The target is a bacterial anti-sigma factor antagonist.

Target sequence: MELSEKKAGKVTVLTLDGRLDASSATDFKDTIKRLIGNNEKFLVIDMKDVTFVDSTGLGGLISCLRNINKANGEIKISSLRDDVRAIFELTRLHSLFEIFHDEQTAVAHFED

Starting nanobody, numbered sequentially along the chain: EVQLVESGGGLVQAGGSLRLSCVASGIPTNFDLAAWYRQPPGNERDWVATILEDFLKYADSVKGRFTVSRDNAKNTLYLQMNSLEPEDTATYYCWDGNIQIWGQGTLVTVSS

Co-folded model of the target and the binder:
Amino acid sequence: MELSEKKAGKVTVLTLDGRLDASSATDFKDTIKRLIGNNEKFLVIDMKDVTFVDSTGLGGLISCLRNINKANGEIKISSLRDDVRAIFELTRLHSLFEIFHDEQTAVAHFED
Amino acid sequence: EVQLVESGGGLVQAGGSLRLSCVASGIPTNFDLAAWYRQPPGNERDWVATILEDFLKYADSVKGRFTVSRDNAKNTLYLQMNSLEPEDTATYYCWDGNIQIWGQGTLVTVSS
């Protein structure tokens, strides 16, 4: 899985490309920890190019949500593909996150 | 051949208890991401519970009565159902999120 970052005002958009699974969850979690350590705590996780998630990947997302909330930040998810979105909905895990159809909308829902 | 097989269903009186099992065969899974669903006669399949690693989430209608657990050594997911009510009558299905398949279902009938 590849990770790329960009800024949109106070928001950091982290784009995930590939599989969010046991092979990638550690790199993802470490990236979020570094962003929090740099006081970048308003995050959009853009998942438009995430093709697969498993228990370790979803567990990583929950861990990051917990950590960002402790830092008084916010994390939002954007652009779930239909098959990945179905996993969130089927498991009812979508209720734990603010999920948006696209990155621009997710960014706009931060203040300012 | 990868299959999920539910078992432990049957006829039970209201107020009784029943434990359902879901066993994976073929490819091992530890049920780190899994769900239970049920389909009452003549109705749609309803979400019952989700397990994601150590995180557990339950439908409001079953909270406090139903408990999800797993035994990794036996490759088995469980649903402990206590204080059963006639409204719990349904075919119960397990789903595994790592292999993304459904079981065949086991019928639970709760008599008044």
């Amino acid at each position: 899985m590849e990770l790329s970052e960009k800024k949109a005002g106070k928001v950091t958009v982290l784009t995930l490309d590939g599989r969010l699974d046991a092979s990638s969850a550690t790199d993802f979690k470490d990236t979020i920890k570094r962003l929090i350590g740099n006081n970048e705590k308003f995050l959009v996780i853009d998942m438009k190019d995430v093709t697969f998630v498993d228990s370790t990947g979803l567990g990583g997302l929950i861990s990051c949500l917990r950590n960002i909330n402790k830092a008084n930040g916010e994390i939002k998810i954007s652009s779930l593909r239909d098959d990945v979105r179905a996993i969130f909905e089927l498991t009812r895990l979508h209720s734990l996150f603010e999920i948006f159809h696209d990155e621009q909308t997710a960014v706009a829902h931060f203040e300012d | 051949e990868v299959q999920l097989v539910e078992s432990g269903g049957g006829l039970v009186q209201a107020g009784g208890s029943l434990r359902l099992s879901c066993v994976a065969s073929g490819i091992p899974t530890n049920f780190d991401l899994a769900a239970w669903y049920r389909q009452p006669p003549g109705n749609e399949r309803d979400w019952v519970a989700t397990i994601l690693e150590d995180f557990l989430k339950y439908a409001d209608s079953v909270k406090g009565r139903f408990t999800v657990s797993r035994d990794n050594a036996k490759n088995t997911l469980y649903l402990q159902m206590n204080s059963l009510e006639p409204e719990d009558t349904a075919t119960y299905y397990c789903w595994d999120g790592n292999i993304q398949i459904w079981g065949q279902g086991t019928l639970v009938t709760v008599s008044s």

The structures here are computed, so every effect on binding is a prediction rather than a measurement.

## Round 1: L52T/W95R

With L52T/W95R, the nanobody is far less likely to bind, by the model, so the starting sequence remains the working design. Its L52, in CDR2, rests against target S55, L58, I62 and L93, while its W95, in CDR3, covers target I87, L90 and T91. The variant cannot be placed reliably. Polar and charged side chains probably suit these largely hydrophobic patches poorly, though their effects cannot be separated.

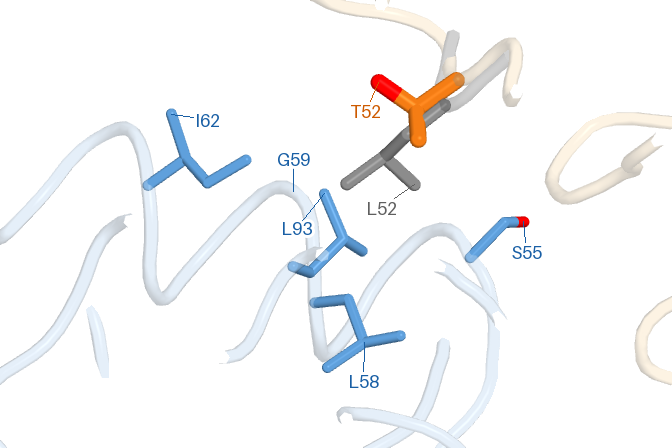
L52T, laid onto the earlier pose near target S55, L58, I62 and L93, with the old side chain gray, the new one orange and target residues blue. Each close-up shows one of several predicted models, with close polar atoms joined by dashes; the description keeps to bonds found in a majority of the models.

## Round 2: F55Y

F55Y leaves predicted affinity about the same and is not kept. Either ring at this CDR2 position lies against target L93 and L96, so the added hydroxyl appears to be tolerated without contributing much.

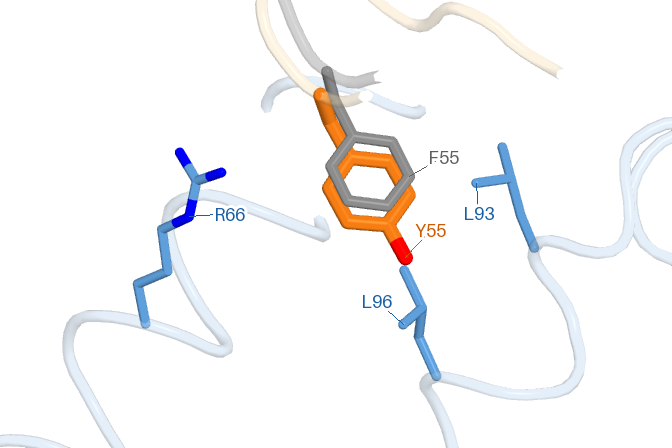
F55Y beside target R66, L93 and L96.

## Round 3: T50Y/E53V

The CDR2 pair T50Y/E53V is expected to reduce affinity sharply and is dropped. Binder T50 sits against target T91 and hydrogen-bonds to its backbone, whereas binder E53 only grazes target S55, T56 and G59. No dependable complex emerges for the variant. Tyrosine may be too large for the threonine's place, but the valine could also matter.

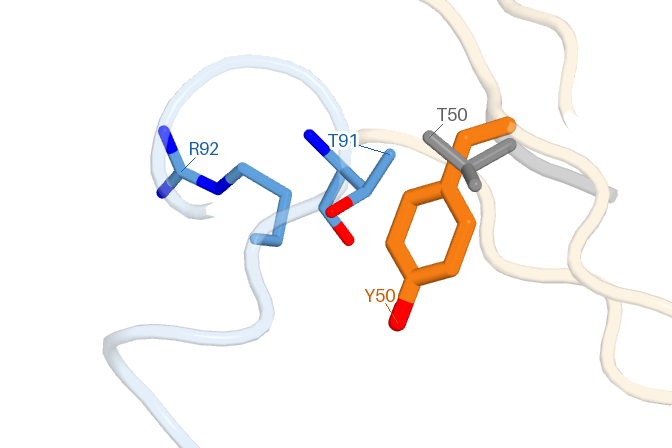
T50Y with target T91 and R92.

## Round 4: K57M

Predicted affinity is higher with K57M, which enters the working design. The CDR2 lysine lies against target R92, and methionine keeps that contact while also reaching target L96. Removing a positive charge beside an arginine and adding hydrophobic contact could both help. The gain comes even though binder W95 loses target I87 and binder N98 loses its hydrogen bond to the target S55 backbone.

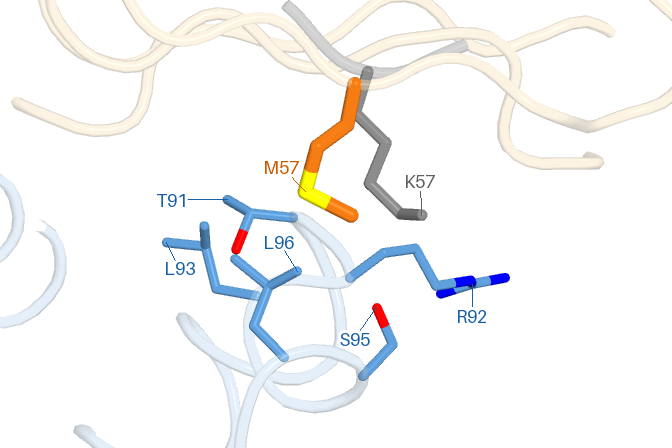
K57M among target R92, L93, S95 and L96.

## Round 5: L33I/L52D

L33I/L52D is far inferior by the score and is discarded. In the working design, L33 of CDR1 touches target S55 and T91, and L52 meets target S55, L58, G59 and L93. The variant finds no convincing binding position. The likeliest cause is the cost of burying a charged aspartate between leucines, although L33I may contribute.

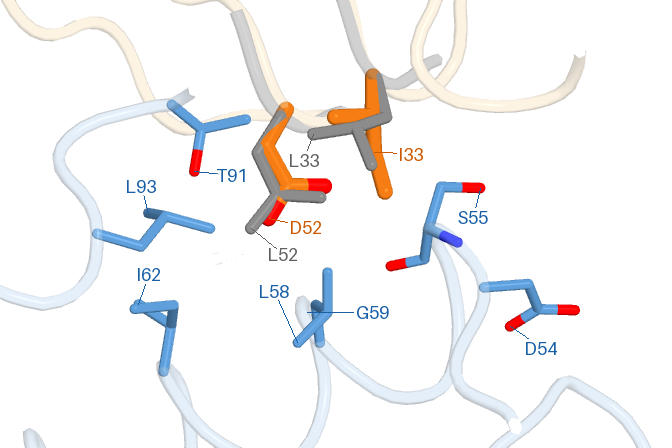
L33I/L52D, laid onto the earlier pose, near target S55, L58, T91 and L93.

## Round 6: D32S/F55Y

D32S/F55Y makes essentially no difference to predicted affinity, and the working design stands. In CDR1, D32 hardly reaches target S55, whereas serine hydrogen-bonds to it, as binder E53 now does too. Binder Y55 keeps target L96 but trades L93 for R66. Exposed hydrogen bonds compete with water, which may be why the new ones bring no net gain.

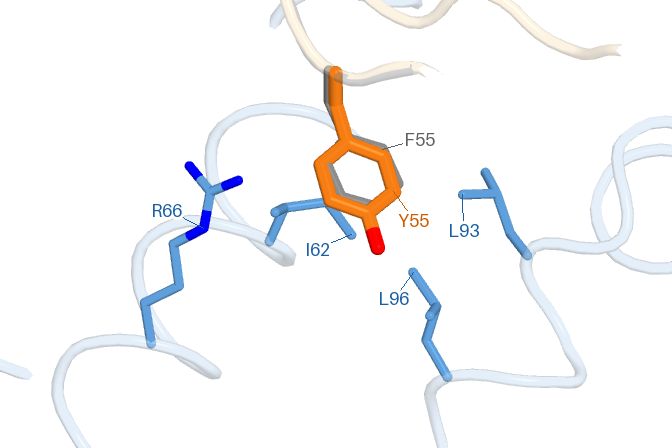
F55Y near target I62, R66, L93 and L96.

## Round 7: E53F/F55L

With E53F/F55L, the nanobody is more likely to bind, by the model, and both substitutions are carried forward. Binder F53 lies across target S55, T56 and G59, which the glutamate only skimmed. Glycine leaves an open spot on a helix that plausibly suits a flat ring. Binder L55 contacts target I62 in place of L93 and L96.

Elsewhere, binder D54 gains a salt bridge to target R66, and binder W95 and N98 recover the contacts lost in round 4. Neither substitution can be credited alone.

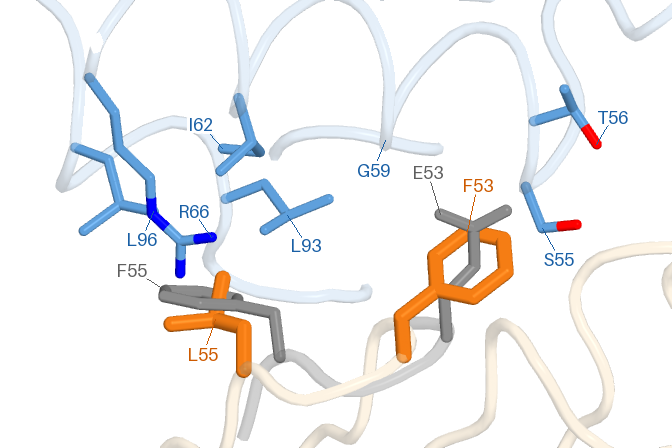
E53F/F55L with target S55, T56, G59, I62 and R66.

## Round 8: L52V/D54S

Predicted affinity is much lower with L52V/D54S, so neither is kept. Valine touches target I62 and L93 but gives up S55, L58 and G59, and serine loses the salt bridge to target R66. Binder D32 picks up target S55, while binder L33 shifts from target T91 to L58 and binder N98 loses a hydrogen bond. CDR2 seems to forfeit hydrophobic fit and charge pairing together.

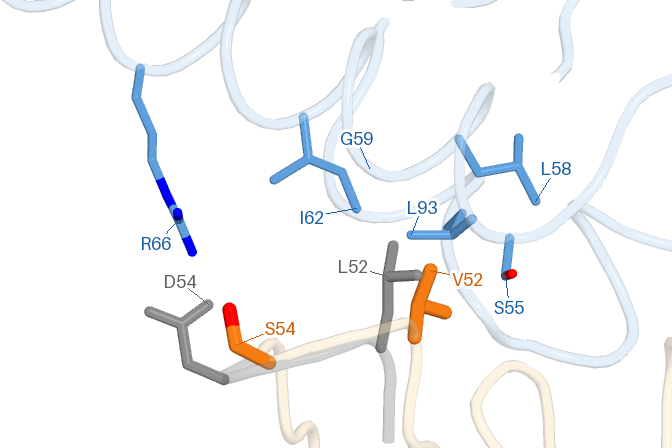
L52V/D54S beside target L58, I62, R66 and L93.

## Round 9: D32Y/L52N

D32Y/L52N is expected to reduce affinity greatly and is set aside. Binder position 32 remains only marginally in contact with target S55. Asparagine at binder position 52 meets just target I62, abandoning the leucine's whole patch, which makes it the more likely cause.

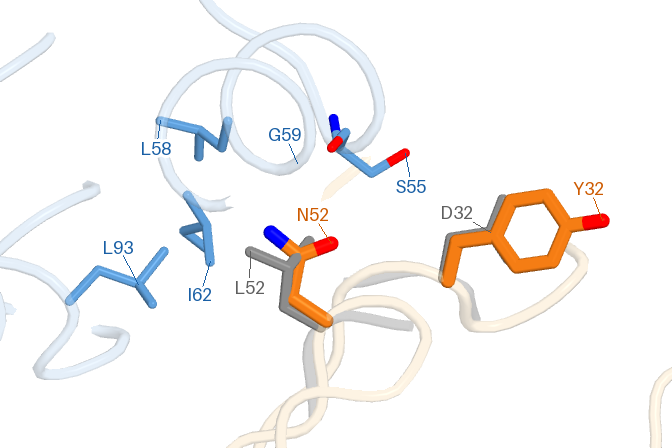
D32Y/L52N near target S55, L58, G59, I62 and L93.

## Round 10: F53S/L55Y

F53S/L55Y is inferior by the score, leaving the working design unchanged. Serine makes no lasting contact where the ring covered target S55, T56 and G59. Tyrosine meets target L96 instead of I62, and binder W95 loses target I87. This fits a useful role for the surface covered in round 7, again without separating the two positions.

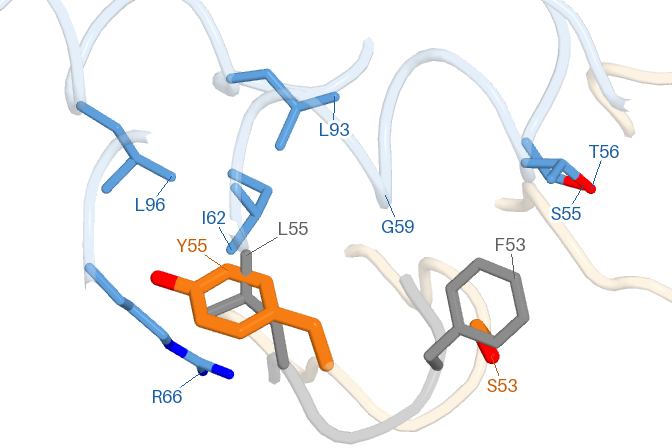
F53S/L55Y with target S55, T56, G59, I62 and L96.

## Round 11: L52V

On its own, L52V lowers predicted affinity and is not adopted. Valine again keeps target L93 and gains I62 while losing S55, L58 and G59. Binder L33 moves from target T91 to L58, and binder W95 loses target I87. Hydrophobicity alone is apparently insufficient without leucine's reach and shape. The drop is smaller than in round 8, suggesting that removing the salt bridge carried its own cost there.

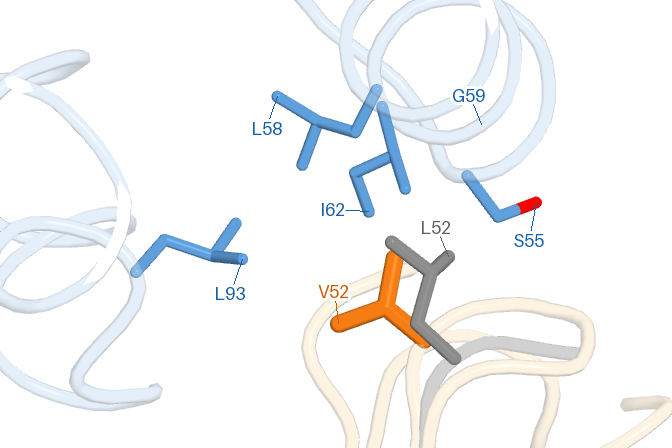
L52V among target S55, L58, G59, I62 and L93.

## Round 12: L52N/F53Y

The L52N/F53Y variant is less likely to bind, by the model, and is dropped. Asparagine replaces the leucine's packing with hydrogen bonds to the backbone of target S55 and G59. Tyrosine preserves the phenylalanine's contacts and adds a hydrogen bond to target T56. These polar gains apparently fail to repay the lost contact with target L58 and L93.

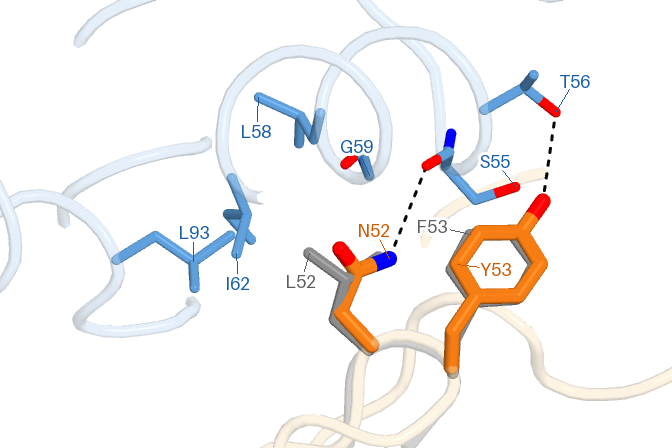
L52N/F53Y beside target S55, T56, L58, G59 and L93.

## Round 13: L33I/N98Q

L33I/N98Q is expected to reduce affinity, so the working design stays. Isoleucine adds target L58 to S55 and T91. In CDR3, N98 hydrogen-bonds to target S55, including its backbone, whereas glutamine bonds only through its own backbone.

Binder L52 loses target S55 and L58, and binder F53 loses S55. New contacts from binder F53, L55 and Q100 to target I62, L96 and V53, respectively, do not appear to offset the looser hold around S55.

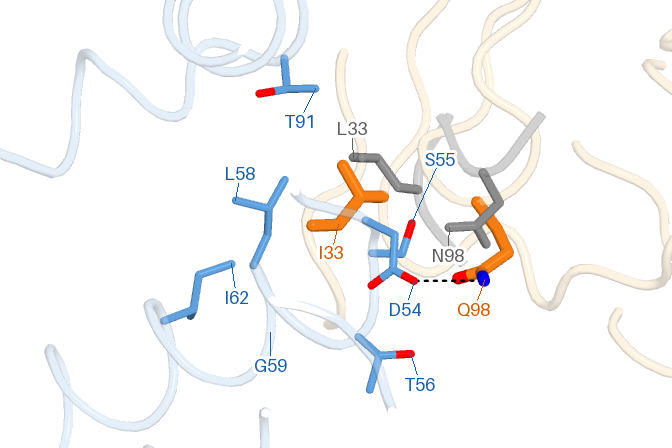
L33I/N98Q near target D54, S55, L58 and T91.

## Round 14: D32S

D32S comes out about level by the score and is not retained. Serine turns a glancing contact with target S55 into a hydrogen bond. As in round 6, that bond seems to add little.

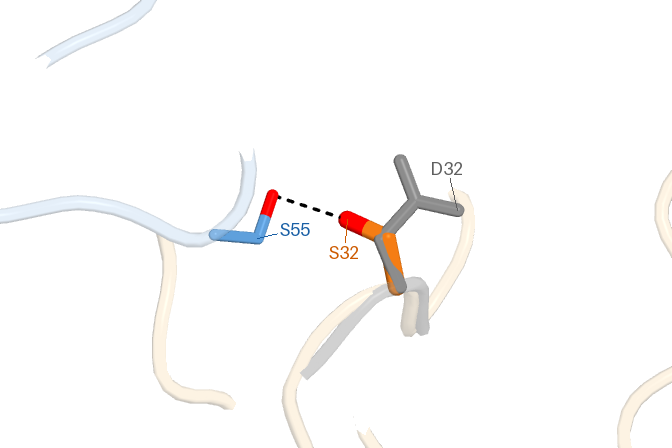
D32S next to target S55.

## Round 15: A35L/L52Q

With A35L/L52Q, predicted affinity is far lower, and the pair is discarded. In CDR1, A35 scarcely reaches target L90, while leucine contacts both L90 and T91. Glutamine bonds to the target S55 backbone and touches I62 but leaves L58, G59 and L93.

Binder Q100 gains a bond to the target V53 backbone, but binder F53 loses target T56 and N98 its bond to the target S55 backbone. Losing L52 is the probable cause, though crowding by L35 cannot be excluded.

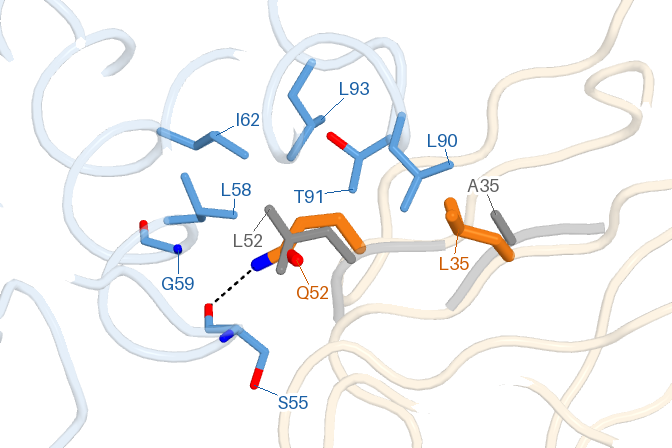
A35L/L52Q with target S55, L58, I62, L90 and T91.

## Round 16: L33Y/F53W

L33Y/F53W is about as likely to bind as the working design, by the model, and is not carried forward. Tyrosine keeps target S55 and T91, adds L58, I87 and L93, and hydrogen-bonds to T91. Tryptophan stays on target S55 and bonds to its backbone but releases T56 and G59. Binder D32 and L52 also gain target S55 and I62, respectively. Gains and losses may cancel, but the contacts do not settle it.

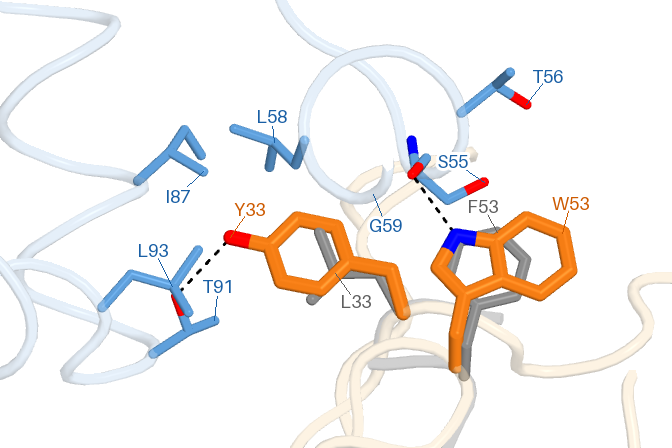
L33Y/F53W among target S55, T56, L58, G59, I87 and T91.

## Round 17: N98D/Q100G

The CDR3 pair N98D/Q100G is expected to enhance affinity and joins the working design. Aspartate keeps the hydrogen bonds to target S55 and now also presses against it, despite lying near the negatively charged target D54. Binder Q100 only brushed target F52, V53 and I87, and glycine makes no persistent contact. A closer fit at S55 or a freer loop could explain the gain, but neither substitution is tested alone.

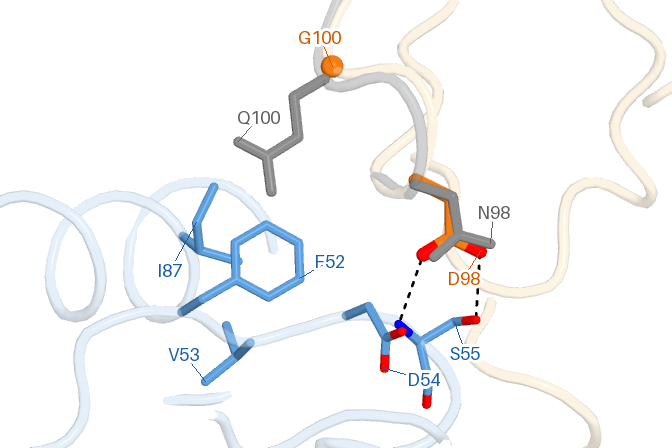
N98D/Q100G near target F52, V53, D54, S55 and I87.

## What this target wants from a binder

The best design overall carries E53F/F55L/K57M/N98D/Q100G. Its predicted affinity is far higher than that of the starting nanobody, and its interface is modelled with confidence.

Final sequence: EVQLVESGGGLVQAGGSLRLSCVASGIPTNFDLAAWYRQPPGNERDWVATILFDLLMYADSVKGRFTVSRDNAKNTLYLQMNSLEPEDTATYYCWDGDIGIWGQGTLVTVSS

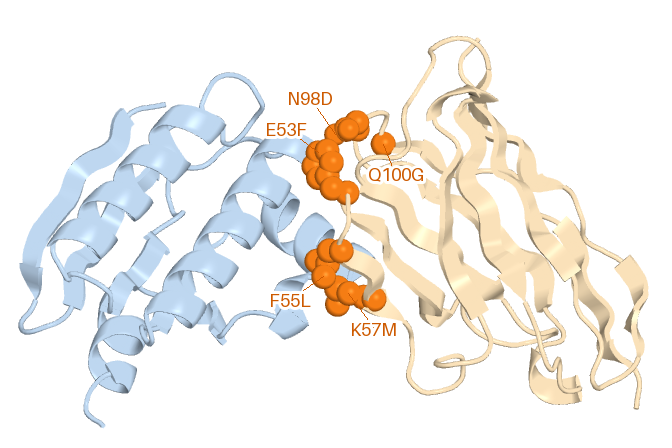
The final complex, with the target pale blue, the binder pale orange and side chains that differ from the start as orange spheres.

The predictions favor a largely hydrophobic CDR2 against the target's helices. The clearest preference is leucine at binder position 52, against target S55, L58, G59 and L93. Every variant replacing it fares worse, even valine alone. Nearby, they favor binder F53 over target T56 and G59 together with binder L55 on target I62, and methionine rather than lysine at 57, beside target R92 and L96.

The favored polar partners are binder D54, paired with target R66, and binder D98, bonded to target S55 and accompanied by G100. Binder L33, Y37, W47, T50, W95 and W102 supply mostly aromatic and aliphatic contact across target I87, L90, T91 and R92, with Y37 and T50 also bonding to the backbone. None of those six is changed alone, so the case for them rests mainly on the modelled contacts.

The predictions argue against shorter or polar residues at binder position 52 and against removing the salt bridge. More tentatively, they disfavor serine at 53, a bulky ring at 50 and a positive charge at 95. Extra hydrogen bonds bring no evident predicted gain at position 32, and they appear to be a poor trade wherever they cost the fit of L52.